Target, a DUF541 domain-containing protein from Eisenbacteria bacterium: MKKMILPLAALCVGNLLLSGSGCPLIPSIEEKTVELAVGSSLTLEFHAEGTENVLGGTDSFELDDEIDLAQVVEDAGVDISDVHDIAFVGLAYRVTNPDPNPNRRIEQVDISIARNGGANLEIVSGFEDGAGSAYDFRTLDLSGADADAAVDMINGMLDDLLLEAQGGTPQAPLAGSSTWSGVSSPTGENTNFDWEIRLDISIVGEVTLDLPE

Starting binder, a 64-residue miniprotein: MKFRFELNKKDGLKYLYGFVKVKDDDGDEYWYKMPKSLTFPDSISPREIKRKLLKYIIELIESQ

Computed backbone of the complex, before any changes:
Amino acid sequence: MKKMILPLAALCVGNLLLSGSGCPLIPSIEEKTVELAVGSSLTLEFHAEGTENVLGGTDSFELDDEIDLAQVVEDAGVDISDVHDIAFVGLAYRVTNPDPNPNRRIEQVDISIARNGGANLEIVSGFEDGAGSAYDFRTLDLSGADADAAVDMINGMLDDLLLEAQGGTPQAPLAGSSTWSGVSSPTGENTNFDWEIRLDISIVGEVTLDLPE
Amino acid sequence: MKFRFELNKKDGLKYLYGFVKVKDDDGDEYWYKMPKSLTFPDSISPREIKRKLLKYIIELIESQ
Repeated sequence: MKKMILPLAALCVGNLLLSGSGCPLIPSIEEKTVELAVGSSLTLEFHAEGTENVLGGTDSFELDDEIDLAQVVEDAGVDISDVHDIAFVGLAYRVTNPDPNPNRRIEQVDISIARNGGANLEIVSGFEDGAGSAYDFRTLDLSGADADAAVDMINGMLDDLLLEAQGGTPQAPLAGSSTWSGVSSPTGENTNFDWEIRLDISIVGEVTLDLPE
Repeated sequence: MKFRFELNKKDGLKYLYGFVKVKDDDGDEYWYKMPKSLTFPDSISPREIKRKLLKYIIELIESQ
């Protein structure tokens, strides 16, 4: 472990002499907090099985069971009381347990998300990919007919999650579900694979730095 | 000088990216993403994150 007190003092003098804007150490360090965005995610799991042309499924979630918001930010050095924003970032998907047929494809895939007691909103529409091999997460375009409304609903759920984590009472349930449908090929054969979507979020708060005097 | 940081988890590791607020000749301000990132084990303690963050800021200042 390196001692930093002497280098810090030497740095401040040197930068003031060389740059004028390189290190106003005293003004920059007087702001002893910095903003930190912490990433987290929720995973929804689906199973596709059957010989029918159209397949689909639903997975349910409780946000506060899936994301321990206070623990996530505390592990990053942020007090939950210093969090001032939480927002949806995007969706990704992957096949986890592939179909035995390496040529299996799933097409015309639609994904919807609903808050419990609310409308089912189509956030992704009409994508396709292979289901005969496993792969790492791939980004989903938010192409659904209700994509903007779905994002607004997700952000509302996240706002309520933050409110709850800070000791408040959520204004609506933190429960939800996601539903998918798609068309599997080749036809006339049994489909059997697992896949999942990942809902990515960003949590923004402030971190206090302990600076040597 | 103002800083913003992002901490993301990927493949059992944590990645820290830094941004510094810069002002161009026209007076417009934007966040410049610093090319160096930090990588941590997922088990890193919050105290150690803060310590490495402070060290990163000091090293950035020294590079100017």

The binder's first strand pairs with the target strand running from Val34 to Gly39. Its helix lies against target Asp75 to Gly77 and the largely nonpolar stretch from Val207 to Leu211. Every structure and binding verdict here comes from computation, with no experimental measurement behind it. Each design mutates the template, meaning the best binder so far, and is compared with it.

Leu54, in the binder's helix, rests against target Leu211. What does Leu54→Met do?

Prediction: Binding is essentially unchanged, and the template stays. The binder shifts, and methionine meets Asp210 as well as Leu211. One flexible nonpolar side chain apparently substitutes for another.

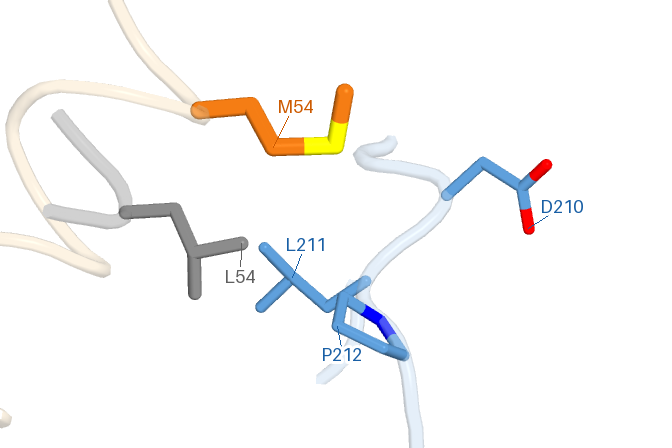
Leu54→Met near target Asp210, Leu211 and Pro212, with the old side chain gray, the new one orange and target residues blue. Each close-up shows one of several predicted models, with close polar atoms joined by dashes; the text goes by what most predictions agree on, which may be fewer bonds.

Binder Ile57 grazes target Val34 and Leu209, while Glu62, further along the helix, has no lasting target contact. What follows from Ile57→Tyr with Glu62→Lys?

Prediction: The pair is predicted to boost binding greatly and becomes the template. In a shifted pose, Tyr57 lies against target Lys32, Val34, Leu209 and Leu211, and binder Ile58 reaches Leu211 and Pro212. Lys62 stays clear of the target. The broad ring plausibly covers this nonpolar patch better, though neither mutation is tested alone.

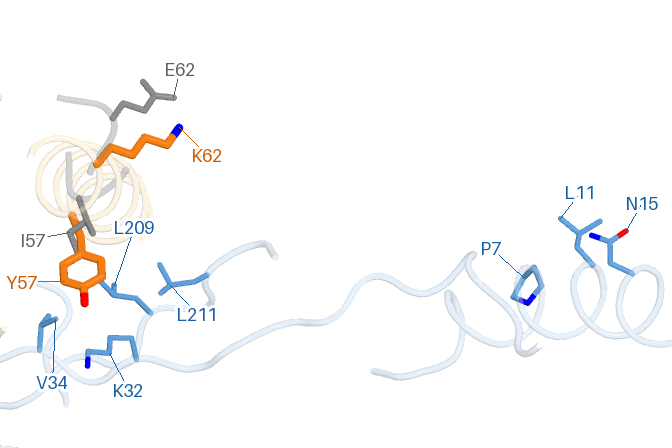
Ile57→Tyr and Glu62→Lys, with target residues including Lys32, Val34, Leu209 and Leu211.

Binder Leu7 makes backbone hydrogen bonds to target Ala37 and Gly39 and touches Ala76; Leu54 now meets Leu209 and Leu211. How does Leu7→Ser with Leu54→Phe fare?

Prediction: This design is predicted to destabilize the complex severely, leaving no reliable placement for the binder. Serine may give up needed nonpolar surface, or phenylalanine may crowd the helix.

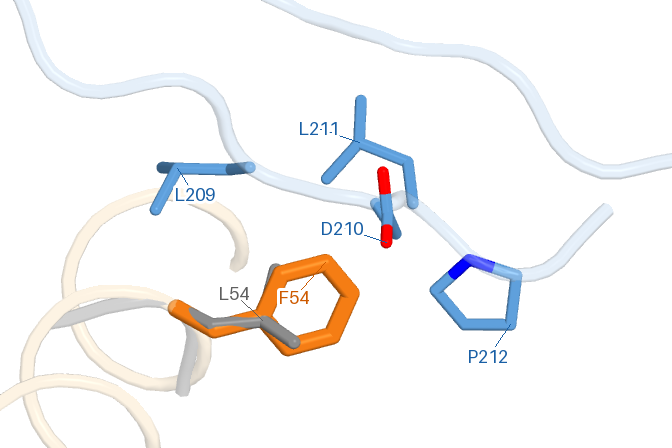
Leu54→Phe overlaid on the template's pose, beside target Leu209 to Pro212.

Asn8, on the binder's first strand, brushes target Gly39. What is the effect of Asn8→Phe?

Prediction: The mutation is predicted to diminish binding. Phe8 finds no consistent partner on the target, so this spot may offer a large ring little burial.

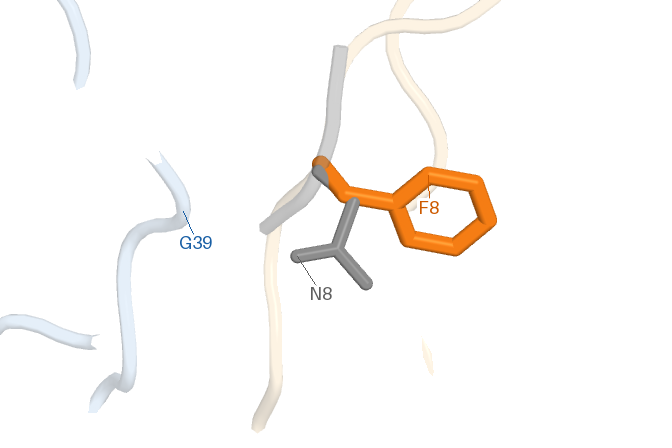
Asn8→Phe near target Gly39.

Binder Leu7 sits against target Ala76, and Pro46, in the helix, against Asp75. What happens with Leu7→Met and Pro46→Lys?

Prediction: Together they are predicted to destabilize the complex. Met7 keeps leucine's contacts, Lys46 forms salt bridges to target Glu74 and Asp79 and touches Gly77, and binder Lys14 engages Asp75. These contacts do not explain the loss, although exposed salt bridges often contribute little.

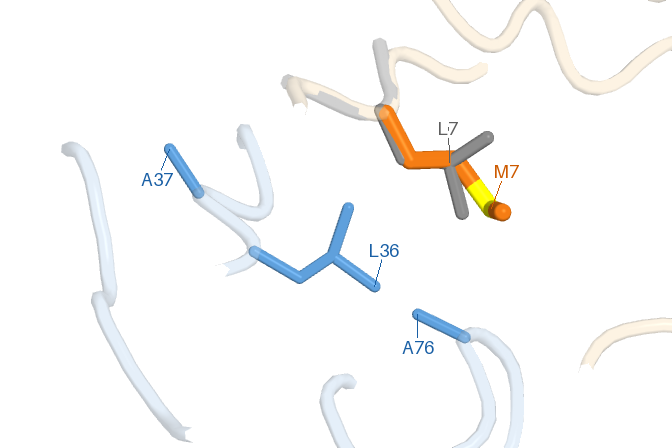
Leu7→Met beside target Leu36, Ala37 and Ala76.

Binder Lys50 leans on target Val207 and hydrogen-bonds to the Thr208 backbone, while Tyr57 covers the patch around Val34. What comes of Lys50→Val with Tyr57→Ile?

Prediction: The combination is predicted to diminish binding sharply, and the binder's position becomes uncertain. Valine cannot make lysine's side-chain hydrogen bond and isoleucine covers less than tyrosine, so either could be responsible.

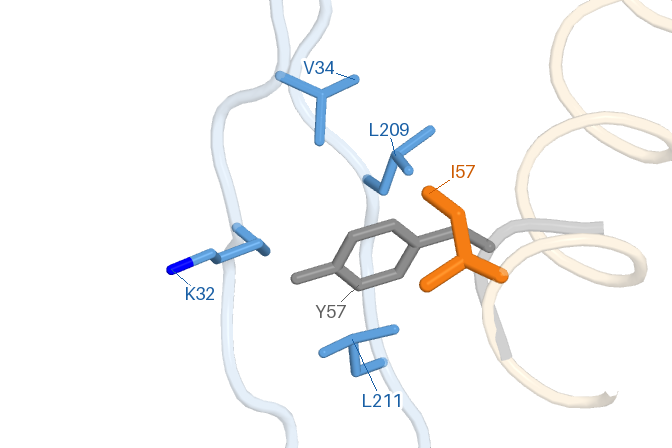
Tyr57→Ile superimposed on the template's pose, with target Lys32, Val34, Leu209 and Leu211.

Glu6, on the binder's strand, touches target Ala37; Leu53, in its helix, touches Val207 and Leu209. How does the complex respond to Glu6→Leu and Leu53→Arg?

Prediction: Strong destabilization is predicted, with no dependable pose. Placing arginine's charge among nonpolar target residues is a likely cost, though Leu6 may contribute.

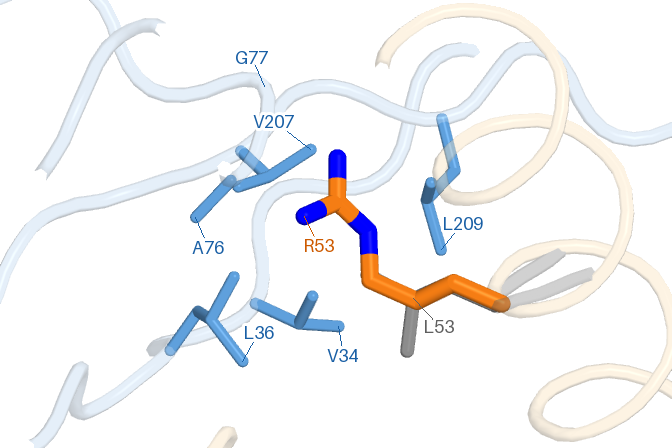
Leu53→Arg overlaid on the template's pose, near target Val34, Leu36, Val207 and Leu209.

Binder Phe3, on the first strand, makes no regular target contact, whereas Ile49 in the helix meets Ala76. What about Phe3→Asn with Ile49→Lys?

Prediction: These mutations are predicted to diminish binding greatly, and no trustworthy arrangement emerges. Lysine may suit the small nonpolar Ala76 poorly, or removing Phe3 may weaken the binder's own fold.

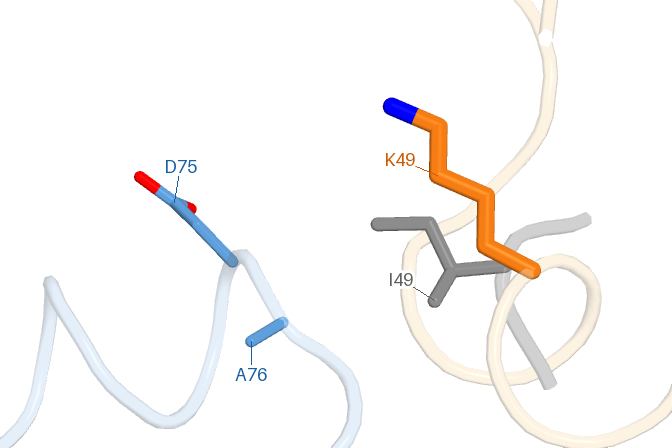
Ile49→Lys placed on the template's pose, beside target Asp75 and Ala76.

Binder Phe5 rests on target Val34 and pairs through its backbone with Glu35 and Ala37; Leu54 touches Leu209 and Leu211. What do Phe5→Ile and Leu54→Met do together?

Prediction: They are predicted to destabilize the complex substantially. Ile5 keeps phenylalanine's contacts and adds Leu36, but the pose moves, Met54 touches only Asp210, and Tyr57 loses Leu211. Since Met54 was neutral in the starting binder, suspicion falls on Ile5, although the background has changed.

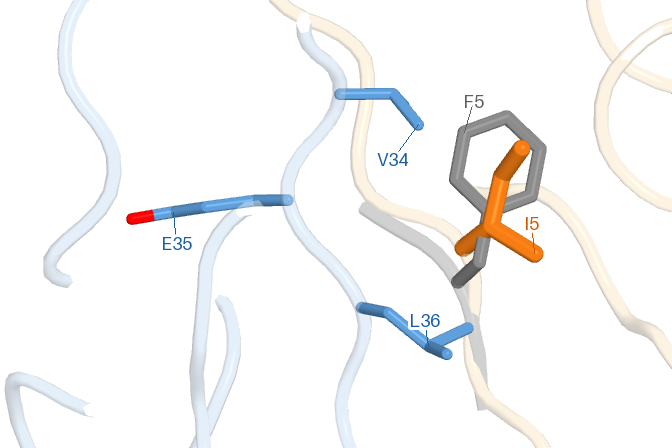
Phe5→Ile near target Val34, Glu35 and Leu36, with the old binder overlaid on the new pose.

Lys14, on the binder's second strand, only skims target Asp75. How does Lys14→Tyr compare?

Prediction: This mutation is predicted to stabilize the complex and is carried forward. Tyrosine touches Asp75 just as lightly, so the contacts leave the gain unexplained.

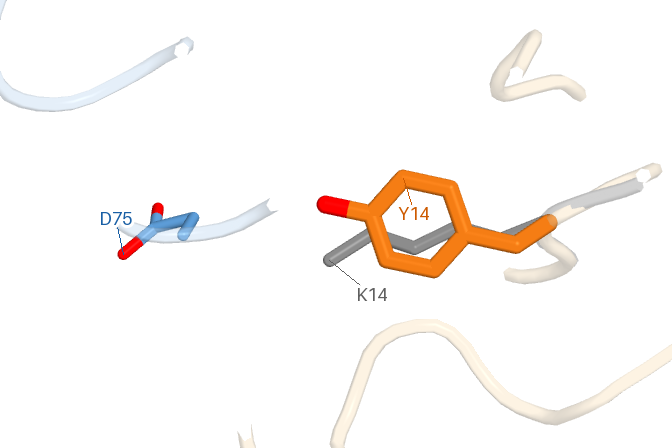
Lys14→Tyr beside target Asp75.

Binder Tyr14 lies at the edge of target Asp75, and Tyr57 spans Lys32, Val34, Leu209 and Leu211. What results from Tyr14→Leu with Tyr57→Arg?

Prediction: The design is predicted to diminish binding markedly. Leu14 drifts out of contact and Arg57 retains only Val34. Arginine probably covers the leucines poorly and may be repelled by Lys32, but the helpful Tyr14 is also gone.

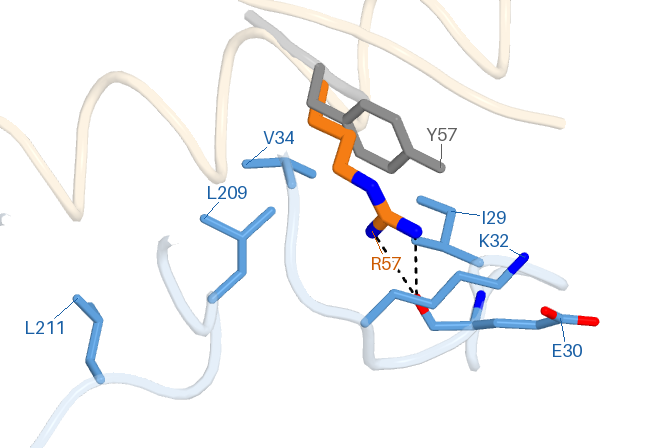
Tyr57→Arg with target residues including Lys32, Val34, Leu209 and Leu211.

Binder Glu6 lightly touches target Leu36 and Ala37, and Pro46 sits on Asp75. What is expected of Glu6→His with Pro46→His?

Prediction: A large drop in complex stability is predicted. His6 contacts Ala37, while His46 leaves Asp75, hydrogen-bonds to the Glu74 backbone and touches Gly77. The contacts give no clear cause; proline's rigidity may help shape this end of the helix.

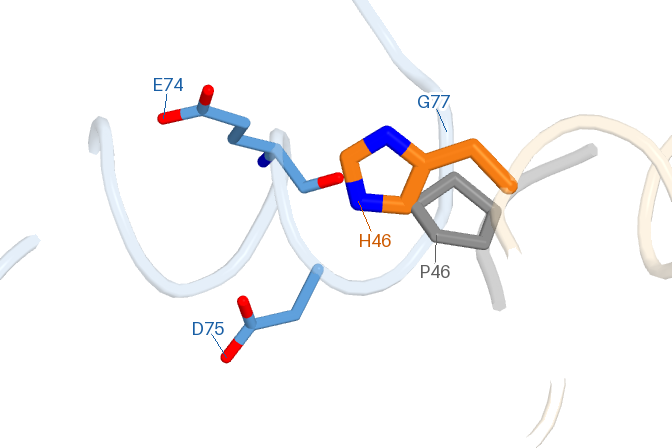
Pro46→His near target Glu74, Asp75 and Gly77.

In the binder's helix, Pro46 meets target Asp75 and Lys50 meets Val207 and the Thr208 backbone. Where do Pro46→Leu and Lys50→Thr lead?

Prediction: They are predicted to diminish binding severely, with no convincing docked position. Losing proline's constraint, lysine's reach, or both could account for it.

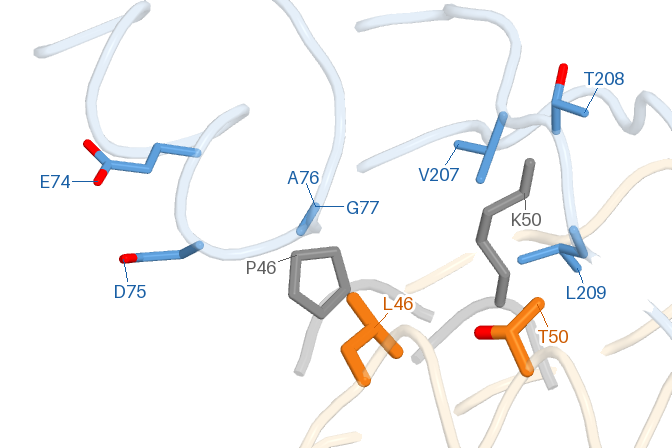
Pro46→Leu and Lys50→Thr overlaid on the template's pose, near target Glu74 to Gly77 and Val207 to Leu209.

Binder Leu7 pairs with target Ala37 and Gly39 and touches Ala76; Lys21, on the second strand, has no persistent target contact. What do Leu7→Ile and Lys21→Leu bring?

Prediction: This pair is predicted to boost binding, and both mutations enter the template. Ile7 keeps the backbone bonds and nestles against Leu36 and Val38. Isoleucine's branching near the backbone suits strands, which may help, but Leu21 could act through the fold despite making no target contact.

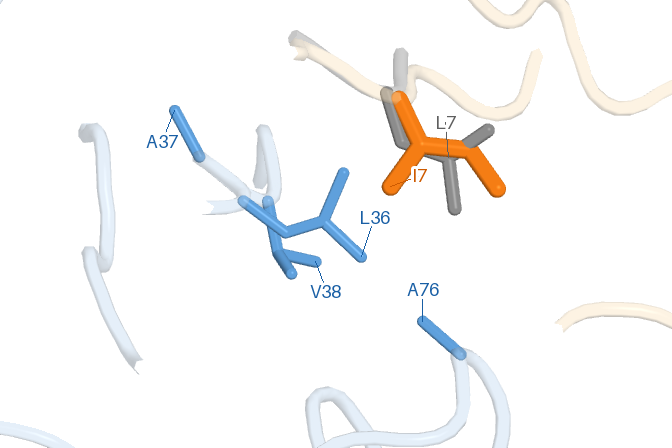
Leu7→Ile beside target Leu36, Ala37, Val38 and Ala76.

Binder Lys50 lies along target Val207, and Tyr57 against Lys32, Val34, Leu209 and Leu211. How does Lys50→Met with Tyr57→Arg turn out?

Prediction: It is predicted to destabilize the complex greatly, leaving the pose unresolved. Arginine again seems mismatched to the nonpolar patch, though methionine also removes lysine's hydrogen-bonding tip.

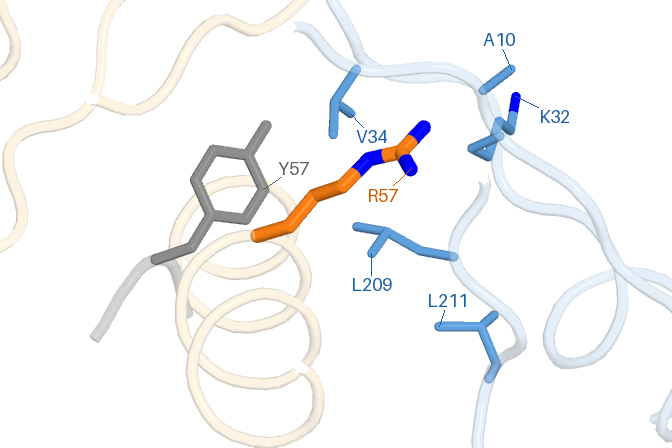
Tyr57→Arg superimposed on the template's pose, near target Lys32, Val34, Leu209 and Leu211.

Binder Asn8 makes glancing contact with target Gly39, and Leu53 rests on Val207 and Leu209. What follows from Asn8→Phe with Leu53→Ile?

Prediction: The mutations are predicted to diminish binding. Phe8 now touches Gly39, Ile53 trades Val207 for Leu36, and binder Lys50 bonds to the Thr208 backbone. Phe8 was unfavorable alone, so Ile53 need not be at fault.

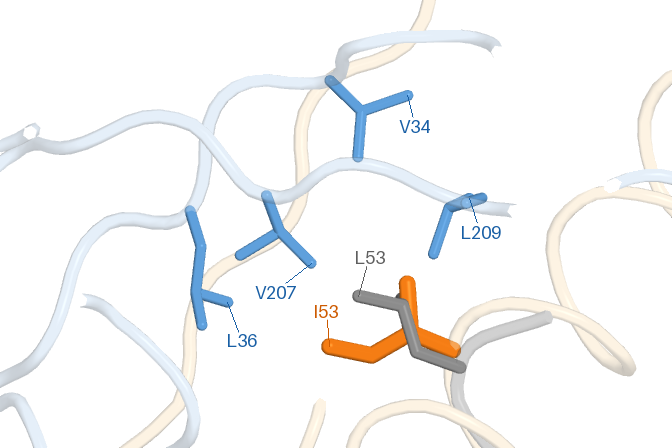
Leu53→Ile among target Val34, Leu36, Val207 and Leu209.

On the binder's paired strand, Phe5 touches target Val34, and Ile7 touches Leu36 and Val38. What happens with Phe5→Trp and Ile7→Leu?

Prediction: A steep fall in binding is predicted. The backbone bonds survive, but the binder shifts; Trp5 adds Leu36, while Leu7 exchanges Leu36 and Val38 for Ala76. Tryptophan's bulk may displace the binder, compounding the loss of isoleucine's fit.

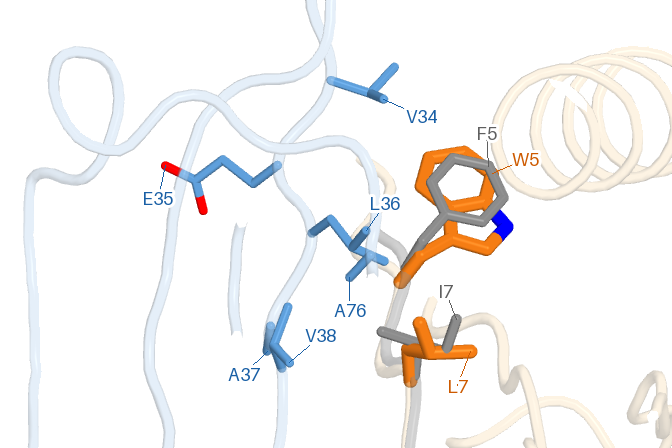
Phe5→Trp and Ile7→Leu beside target Val34 to Val38 and Ala76.

Arg4, on the binder's first strand, grazes target Glu35, and Leu54 contacts Leu209 and Leu211. What is the effect of Arg4→Met with Leu54→Ala?

Prediction: The pair is predicted to stabilize the complex and is kept. Met4 brushes Glu35 and Ala37, and Ala54 retains Leu209. Binder Lys50 regains Gly77, while Leu53 loses Val207 and Tyr57 loses Leu209. A smaller residue 54 may let the helix settle, but the contacts single out neither mutation.

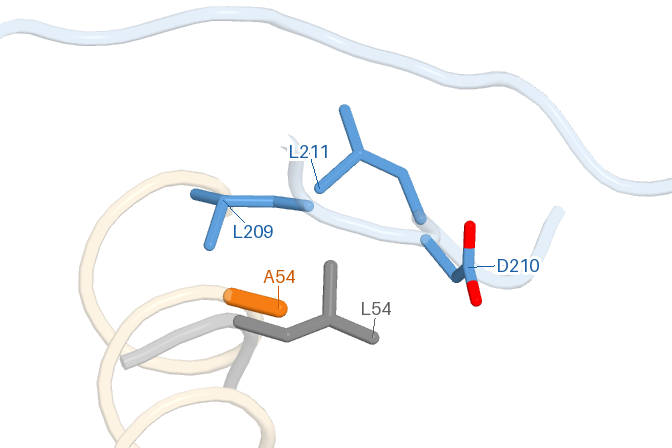
Leu54→Ala beside target Leu209, Asp210 and Leu211.

This design is the best overall, with a confidently modelled interface and far better predicted binding than the start. It carries Arg4→Met, Leu7→Ile, Lys14→Tyr, Lys21→Leu, Leu54→Ala, Ile57→Tyr and Glu62→Lys.

Final binder: MKFMFEINKKDGLYYLYGFVLVKDDDGDEYWYKMPKSLTFPDSISPREIKRKLAKYYIELIKSQ

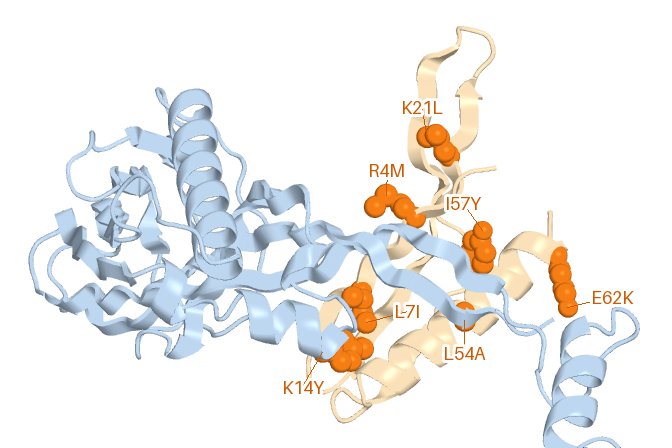
The final complex, target pale blue and binder pale orange, with side chains that differ from the start as orange spheres.

For this target, the predictions favor a paired strand beside a largely nonpolar helix face. On the binder's strand, Phe5 and Ile7 hydrogen-bond through their backbones to target Glu35, Ala37 and Gly39, with the ring on Val34 and the branched side chain on Leu36, Val38 and Ala76. The helix does best with rigid Pro46 at Asp75, nonpolar Ile49 and Leu53 on Ala76 and Leu209, and long Lys50 reaching the Thr208 backbone. Small Ala54 suffices beside Leu209, while aromatic Tyr57 and nonpolar Ile58 cover the region around Leu211. Tyrosine is preferred to lysine at binder position 14.

The predictions disfavor phenylalanine at binder position 8, positive charge at 49, 53 or 57, and replacing Phe5, Pro46 or Lys50. Apart from the first, these cautions rest on paired mutations, so individual blame remains uncertain.